Target, the DUF3037 domain-containing protein from Parapedobacter: MNAKTYNHALLQYRHSQALGEVMNIGLIAYFPTHRQLAFLYPENLNRLRFAYNIIPEKTIRGYFSVFSKRVEEFNANPGLFPKGKIDESFQRFVENEFLPADSSALQFGQYCTSVLYTDDIEHIKAQLYNQYLSVFQH

Starting antibody Fv, with heavy (HC) and light (LC) chains each numbered sequentially: VH: EVQLVESGGGVVQPGGSLRLSCAVSGFTSKYVLMHWVRQAPGKGLDWVSLIFIKGGSTYYADSVKGRFTISRDSSKNSLYLQMNSLRTEDTALYYCAKTEVYYTGSKAEMEAIWGQGTMVTVSS VL: DIQMTQSPSSLSASVGDRVTITCRASQSIDDGLNWYQQKPGKAPKLLIYVADDLESGVPSRFSGSGSGTDFTLTISSLQPEDFATYYCQQTSKGPQTFGPGTKVDIK

Folding the sequences together gives this model.
């Protein structure tokens, strides 16, 4: 019996190409079994502000808004999910529908496929938030 | 049960305007599309417009783009269709429809609910 | 806009017959297709979404198939309540499109 899986990737902020460092500031996930997307992001960006003197916060929050809107619209219309295309390459789907790979400051990266260990995807979203994003709470 | 009730239809001259309303009982899930679909007497279904309830994105059929505007007032649970520069070919019964996606158990399920329609007649 | 065609435009059939209705899109819509049933004087009723998923409460004699540009609605054994007009609808793009309909009449 083949295990069911889901896909996820991190939204990464690069303050400067010269620095070579990246901070994870969001997460996109796709659950094929449920035909559901999720975009997770922290309540505040204090960690970024403490790490860097000036950040493009309005621009970053604009992307959070656009990605959240896009996810909600995909979830409201299952016909928008070209199921075969998402199953073939989650990375290509994200690049085509959310953010192309040529963005210098923001990019999706660290694409993963994980086992769907529960049908309670709200639990999975909470665990992904805690693993990758909860550091922004402090 | 959720019901949709359209109003605002009537008789208008070419070039005139009308505003259709759709009363939507109750709030439902966050994954909702609202549509206007029309049907001329003795003809088939003709999709007019939709709005994504949470995202707010709107789409229009080419035949009405620039003349019709879909909008929603969440405080009144109402959907609107503002129709300007009306033409005789816009004569039809106008339906309000809701499609909604529920994520129950391990599968997505879809429901569709339609109103009874409001008649628009464009004639001189 | 994506254009949708249906075949046949009408048909006559007897109770118990197998009925097949086809729908074609002018470009690929993957599985973004719904089927609706409409009886005279009534609002349309959703039968099938995303090409092949049955709406809750729809009898299992209804089935959908296809992907890309060619789609089929099948009624395996026609019942008296199935005499109606059937529409396909593409939902793969923001602007959506209905087919012209197929009328199923009693023979």
């Amino acid at each position: 019996m083949n295990a069911k899986t889901y896909n996820h990737a991190l939204l990464q902020y690069r303050h400067s190409q010269a620095l070579g460092e990246v901070m994870n500031i969001g997460l996109i996930a796709y659950f094929p079994t449920h035909r559901q997307l999720a975009f997770l992001y922290p309540e505040n960006l204090n960690r970024l502000r403490f790490a860097y003197n000036i950040i493009p916060e309005k621009t970053i929050r604009g992307y959070f808004s656009v990605f959240s809107k896009r996810v909600e619209e995909f979830n409201a219309n299952p016909g928008l999910f070209p199921k075969g295309k998402i199953d073939e390459s989650f990375q290509r789907f994200v690049e085509n529908e959310f953010l192309p790979a040529d963005s210098s400051a923001l990019q999706f990266g660290q694409y993963c496929t994980s086992v769907l260990y529960t049908d309670d995807i709200e639990h999975i979203k909470a665990q992904l938030y805690n693993q990758y994003l909860s550091v922004f709470q402090h | 049960e959720v019901q949709l009730v359209e109003s605002g239809g009537g008789v208008v001259q070419p070039g005139g305007s009308l505003r259709l309303s759709c009363a939507v009982s109750g709030f439902t899930s966050k994954y909702v599309l609202m549509h206007w679909v029309r049907q001329a007497p003795g003809k088939g279904l003709d999709w007019v417009s939709l709005i994504f309830i949470k995202g707010g994105s709107t789409y229009y059929a080419d035949s009405v783009k620039g003349r019709f505007t879909i909008s929603r007032d969440s405080s009144k649970n109402s959907l609107y269709l503002q129709m300007n520069s009306l033409r005789t070919e816009d004569t039809a019964l106008y339906y309000c429809a809701k499609t909604e996606v529920y994520y129950t158990g391990s599968k997505a399920e879809m429901e569709a609910i339609w109103g009874q329609g409001t008649m628009v007649t464009v004639s001189s | 806009d994506i254009q949708m065609t249906q075949s046949p435009s009408s048909l006559s059939a007897s109770v118990g017959d197998r009925v097949t209705i086809t729908c074609r899109a002018s470009q690929s819509i993957d599985d973004g297709l719904n089927w609706y049933q409409q009886k005279p004087g009534k609002a349309p009723k959703l039968l099938i979404y995303v090409a092949d998923d049955l709406e809750s409460g729809v009898p299992s004699r209804f089935s959908g198939s296809g992907s890309g540009t060619d789609f089929t609605l099948t009624i395996s054994s026609l019942q008296p309540e199935d005499f109606a007009t059937y529409y396909c609808q593409q939902t793969s793009k923001g602007p959506q499109t209905f087919g012209p309909g197929t009328k199923v009449d009693i023979k």

Every structure and binding change here is a computer prediction, not a measurement.

## Trial 1: HC 103 and LC 91

How does predicted affinity change with HC Y103→M and LC T91→V?

Result: It falls sharply, so the starting design remains the template.

HC Y103, in CDR-H3, packs against target H34, R35, Q36 and N75 and hydrogen-bonds to the backbones of R35 and N75. Methionine has no hydroxyl and keeps only the H34 and Q36 packing. In CDR-L3, LC V91 preserves the backbone hydrogen bond to target N77. The lost tyrosine is the likelier cause, though the mutations are not separated.

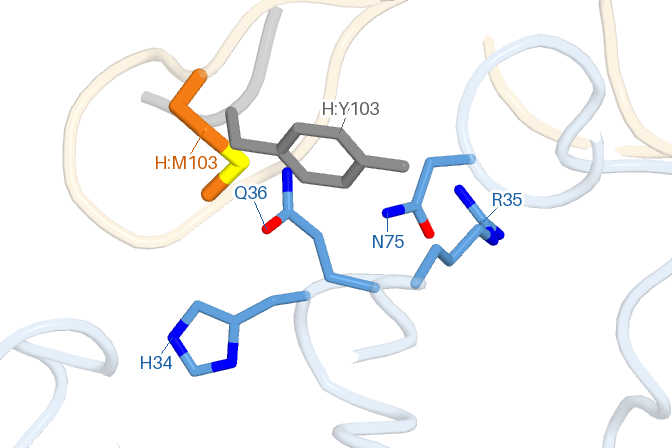
HC Y103→M beside target H34, R35, Q36 and N75, with the old side chain gray, the new one orange and target residues blue. In every panel, a dashed line is a polar contact in that particular model; only those that persist from model to model count as bonds in the text.

## Trial 2: HC 55

What impact does HC G55→R have on modelled binding strength?

Result: It decreases greatly, and the template stays.

This CDR-H2 glycine only grazes K69 and E73 on a target helix. Arginine packs against S68, K69 and E72 and forms a salt bridge with E72. However, HC S57 loses its backbone hydrogen bond to target E73, and HC L33 its packing on N77. A long, positive side chain beside target K69 may cost more than the salt bridge returns.

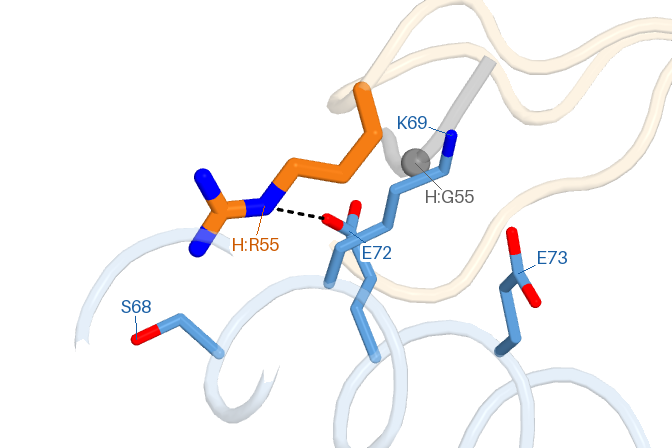
HC G55→R with target S68, K69, E72 and E73.

## Trial 3: HC 57

Does HC S57→G raise predicted binding?

Result: It doesn't; it lowers it, and the mutation is dropped.

HC S57, also in CDR-H2, hydrogen-bonds to target E73 through both side chain and backbone. Glycine makes neither bond and hardly reaches E73. Removing the hydroxyl and loosening the loop probably deprives that carboxylate of a well-placed partner.

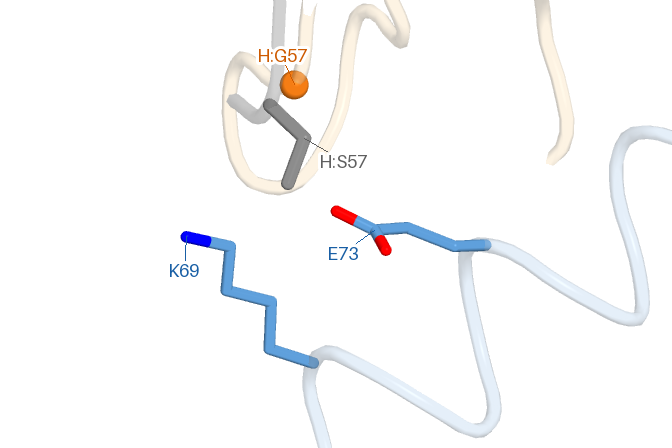
HC S57→G with target K69 and E73.

## Trial 4: HC 103

Where does HC Y103→S stand against the template in predicted binding?

Result: Behind it, so the tyrosine stays.

Serine gives up the tyrosine's packing and hydrogen bonds, leaving a faint contact with target Q36. Together with the methionine variant, this suggests the site needs both a broad ring and a hydroxyl held far enough out to reach the target backbone.

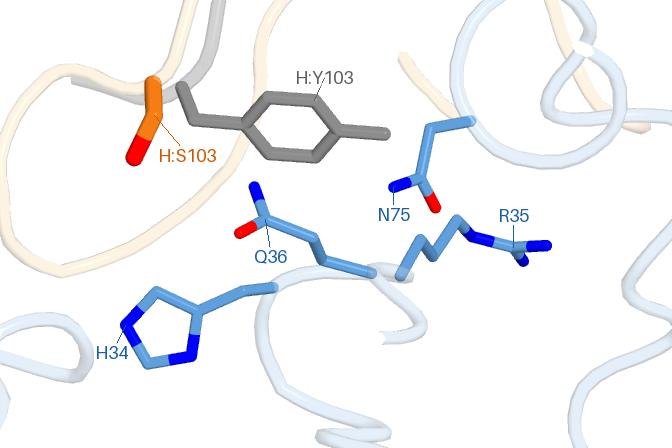
HC Y103→S with target H34, R35, Q36 and N75.

## Trial 5: HC 31

What is the computed binding consequence of HC Y31→I?

Result: Greatly reduced binding, and the template is unchanged.

In CDR-H1, HC Y31 lies against E72, N75 and A76 of the target helix. The isoleucine variant has no reliable docked structure, so its contacts are unknown. A shorter, branched side chain may be unable to cover the surface that the flat ring does.

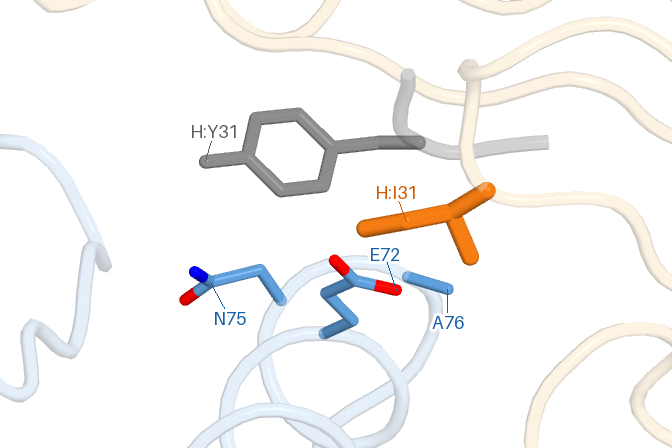
HC Y31→I with target E72, N75 and A76.

## Trial 6: HC 32

Does predicted binding survive HC V32→I intact?

Result: No, it weakens severely, and valine is kept.

HC V32, in CDR-H1, only brushes target A76, and the variant cannot be placed on the target with confidence. The contacts don't explain such a large effect from one added carbon. Perhaps the valine supports the loop's shape.

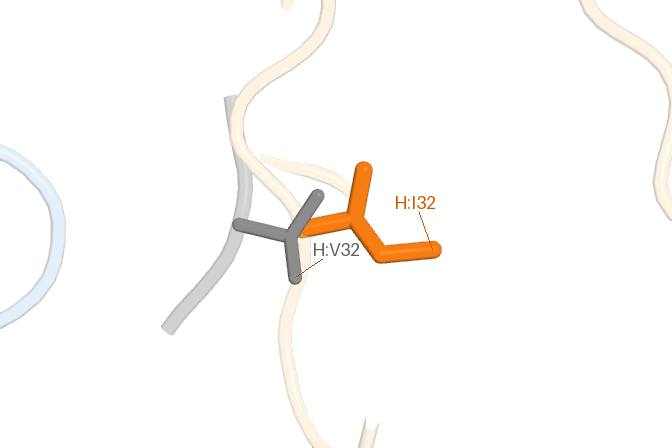
HC V32→I laid onto the earlier design's pose, with no target residue close enough to draw.

## Trial 7: HC 52 and LC 32

How does predicted affinity respond to HC F52→S and LC G32→Q?

Result: It falls, and neither mutation is kept.

HC F52, in CDR-H2, spans target E73, A76, N77 and L80. Serine gains a hydrogen bond to E73 but contacts only that residue. LC Q32, in CDR-L1, makes just glancing contacts, much like the glycine before it. Other binder residues pick up L80, while HC V101 and LC V50 lose target P78. Losing the ring plausibly unsettles the packing, though either mutation could contribute.

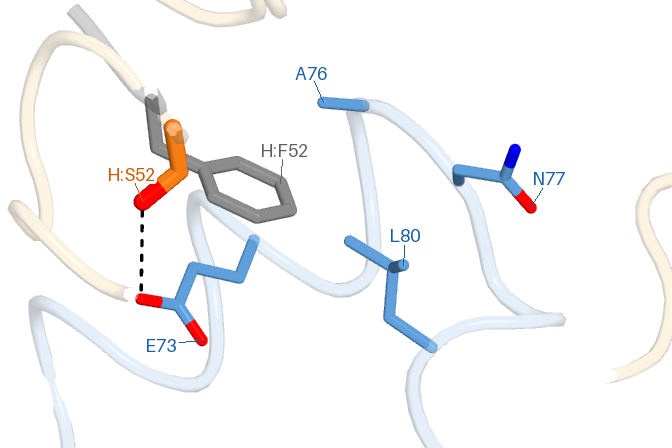
HC F52→S with target E73, A76, N77 and L80.

## Trial 8: HC 33

What does HC L33→I do to modelled binding strength?

Result: It increases, and this variant becomes the template.

Leucine at this CDR-H1 position packs on target N77, while isoleucine reaches both A76 and N77. Branching closer to the backbone appears to fit better against the small alanine. Farther away, LC D31 gains packing on target R35 and a hydrogen bond to the K83 backbone, and LC D52 forms a salt bridge with K83.

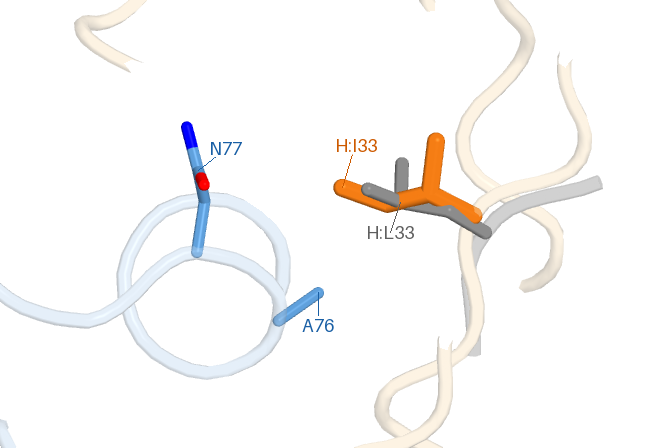
HC L33→I with target A76 and N77.

## Trial 9: LC 31

Does LC D31→V improve predicted binding?

Result: It doesn't; it lowers it steeply, so the template stands.

LC D31, in CDR-L1, forms a salt bridge with target R35, packs on R35 and P82, and hydrogen-bonds to the backbones of G79 and K83. Uncharged, nonpolar valine keeps only a slight touch on K83. LC D53 takes over the salt bridge, but that apparently cannot replace the whole network.

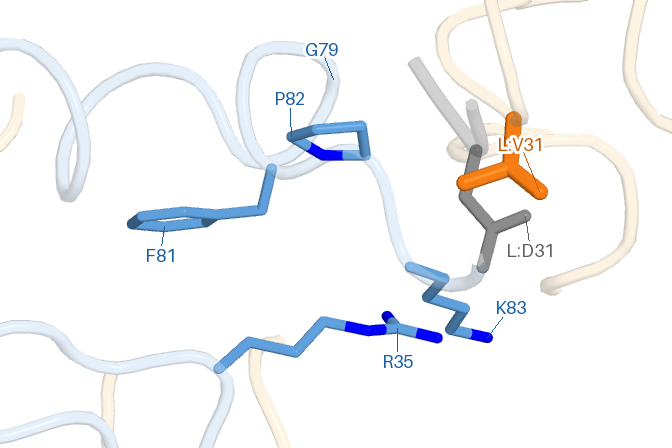
LC D31→V with target R35, G79, F81, P82 and K83.

## Trial 10: HC 55 and LC 93

Where do HC G55→I and LC K93→S put the design in predicted binding?

Result: Ahead of the template, and both are carried forward.

HC I55 packs on target K69, E72 and E73, which glycine left largely uncovered. Unlike arginine, it does so compactly and without adding charge, which may suit the site. In CDR-L3, LC S93 gives up the lysine's salt bridge with target E97 and only skims N77 and L80. Neither mutation can be credited alone.

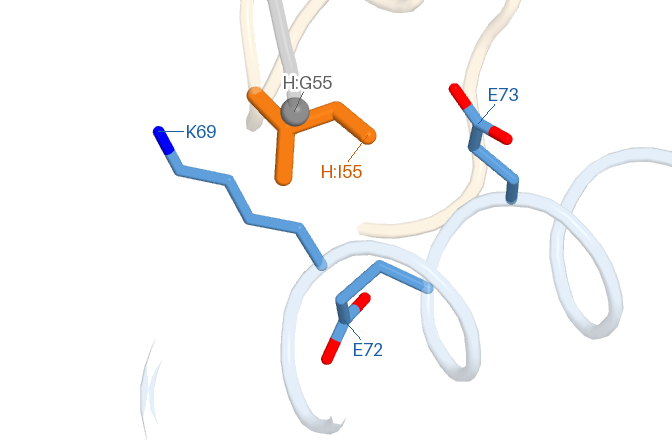
HC G55→I with target K69, E72 and E73.

## Trial 11: LC 30 and 31

What follows for computed binding from LC D30→E and LC D31→N?

Result: Reduced binding, and both aspartates stay.

In CDR-L1, the longer LC E30 keeps its packing on target P82 but trades hydrogen bonds to the K83 and G84 backbones for a salt bridge with K85. Neutral LC N31 loses the R35 salt bridge, which again passes to LC D53. As with valine, the missing charge may matter, although the two mutations are not tested apart.

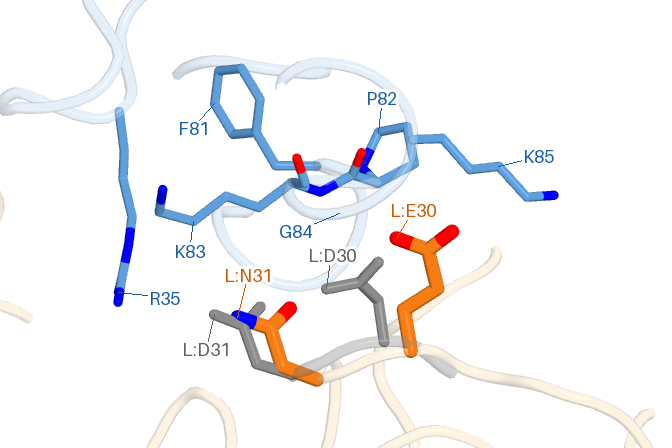
LC D30→E and LC D31→N with target R35, F81, P82, K83, G84 and K85.

## Trial 12: HC 55 and 108

Does predicted binding survive HC I55→T and HC A108→M intact?

Result: Yes, and it improves, making this the new template.

HC T55 gives up packing on target E72 but keeps K69 and E73, and its hydroxyl hydrogen-bonds to E73 as HC Y59 loses its own bond there. In CDR-H3, HC A108 scarcely reaches target H34 and R35, whereas methionine packs on R35 and P78. Its flexible, nonpolar chain should suit the proline ring and the arginine's hydrocarbon stem. The gain could come from either mutation or both.

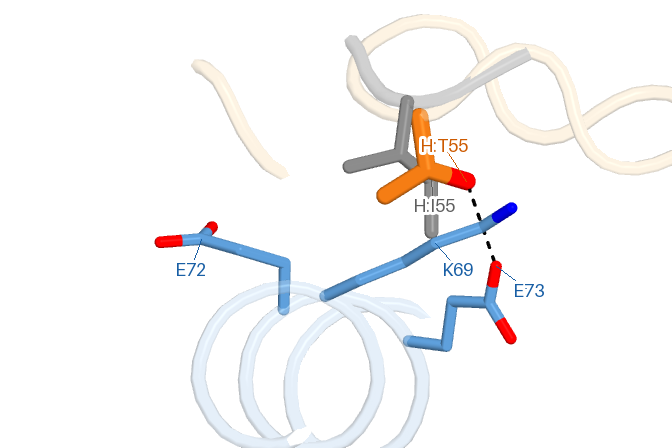
HC I55→T with target K69, E72 and E73.

## Trial 13: HC 32 and 108

How does predicted affinity change with HC V32→S and HC M108→Y?

Result: It falls, and the template is retained.

HC S32 makes no lasting target contact, and HC Y108 packs on target R35 and P78 just as methionine does. The losses appear nearby: HC Y31 leaves target A76, HC F52 leaves N77 and HC Y103 leaves H34. Serine may support CDR-H1 less well, or tyrosine may crowd CDR-H3; this trial cannot distinguish them.

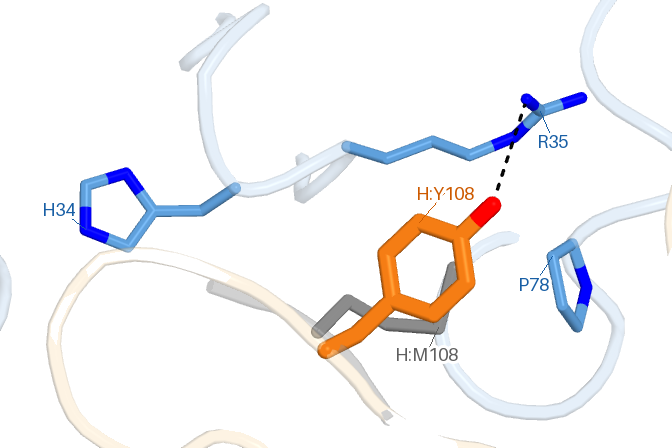
HC M108→Y with target H34, R35 and P78.

## Trial 14: HC 105 and LC 53

What impact do HC G105→L and LC D53→E have on modelled binding strength?

Result: It is essentially unaffected, and neither is adopted.

In CDR-H3, HC L105 keeps the glycine's backbone hydrogen bond to target H34 and adds packing on D120, though a charged carboxylate probably offers leucine little. LC 53, in CDR-L2, has no stable target contact with either acid.

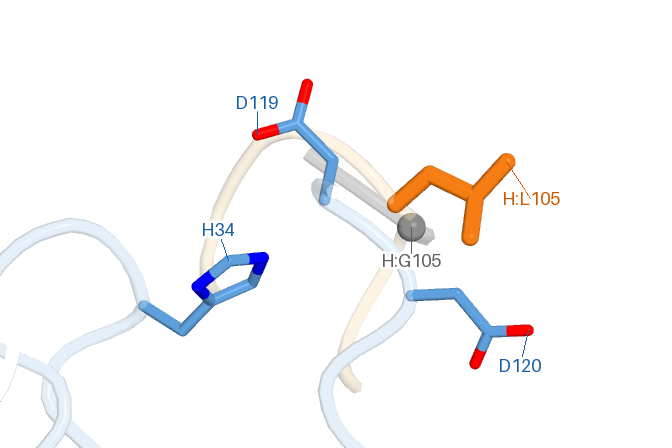
HC G105→L with target H34, D119 and D120.

## The best design

The trial 12 design is best overall, with a confidently modelled interface and predicted binding far above the start. It carries HC L33→I, HC G55→T, HC A108→M and LC K93→S.

Final sequence: VH: EVQLVESGGGVVQPGGSLRLSCAVSGFTSKYVIMHWVRQAPGKGLDWVSLIFIKTGSTYYADSVKGRFTISRDSSKNSLYLQMNSLRTEDTALYYCAKTEVYYTGSKMEMEAIWGQGTMVTVSS VL: DIQMTQSPSSLSASVGDRVTITCRASQSIDDGLNWYQQKPGKAPKLLIYVADDLESGVPSRFSGSGSGTDFTLTISSLQPEDFATYYCQQTSSGPQTFGPGTKVDIK

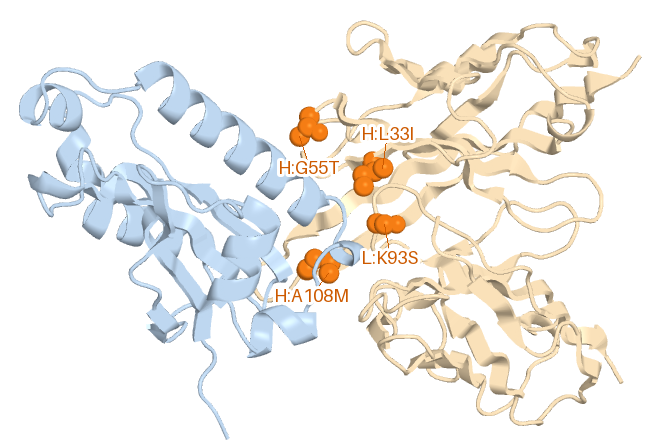
The whole final complex, with the target pale blue, the binder pale orange and side chains that differ from the start as orange spheres.

## What the target wants

Along the target's K69–N77 stretch, the predictions favor aromatic rings at HC 31 and HC 52, isoleucine at HC 33 against A76 and N77, and serine at HC 57 to hydrogen-bond with E73. A compact, uncharged residue looks suitable at HC 55, with threonine offering E73 another hydroxyl.

Around target H34–Q36, they favor tyrosine at HC 103 and aspartate at LC 31 to pair with R35. Target P78 sits among nonpolar side chains at HC 101, HC 108, HC 110 and LC 50, while aspartate at LC 30 reaches the G84 backbone. Methionine at HC 108 and serine at LC 93 belong to the best design, but neither is tested alone.

The predictions argue against replacing the interface aromatics with smaller residues, removing the charge at LC 31, placing arginine at HC 55, or changing HC V32, even though it hardly contacts the target.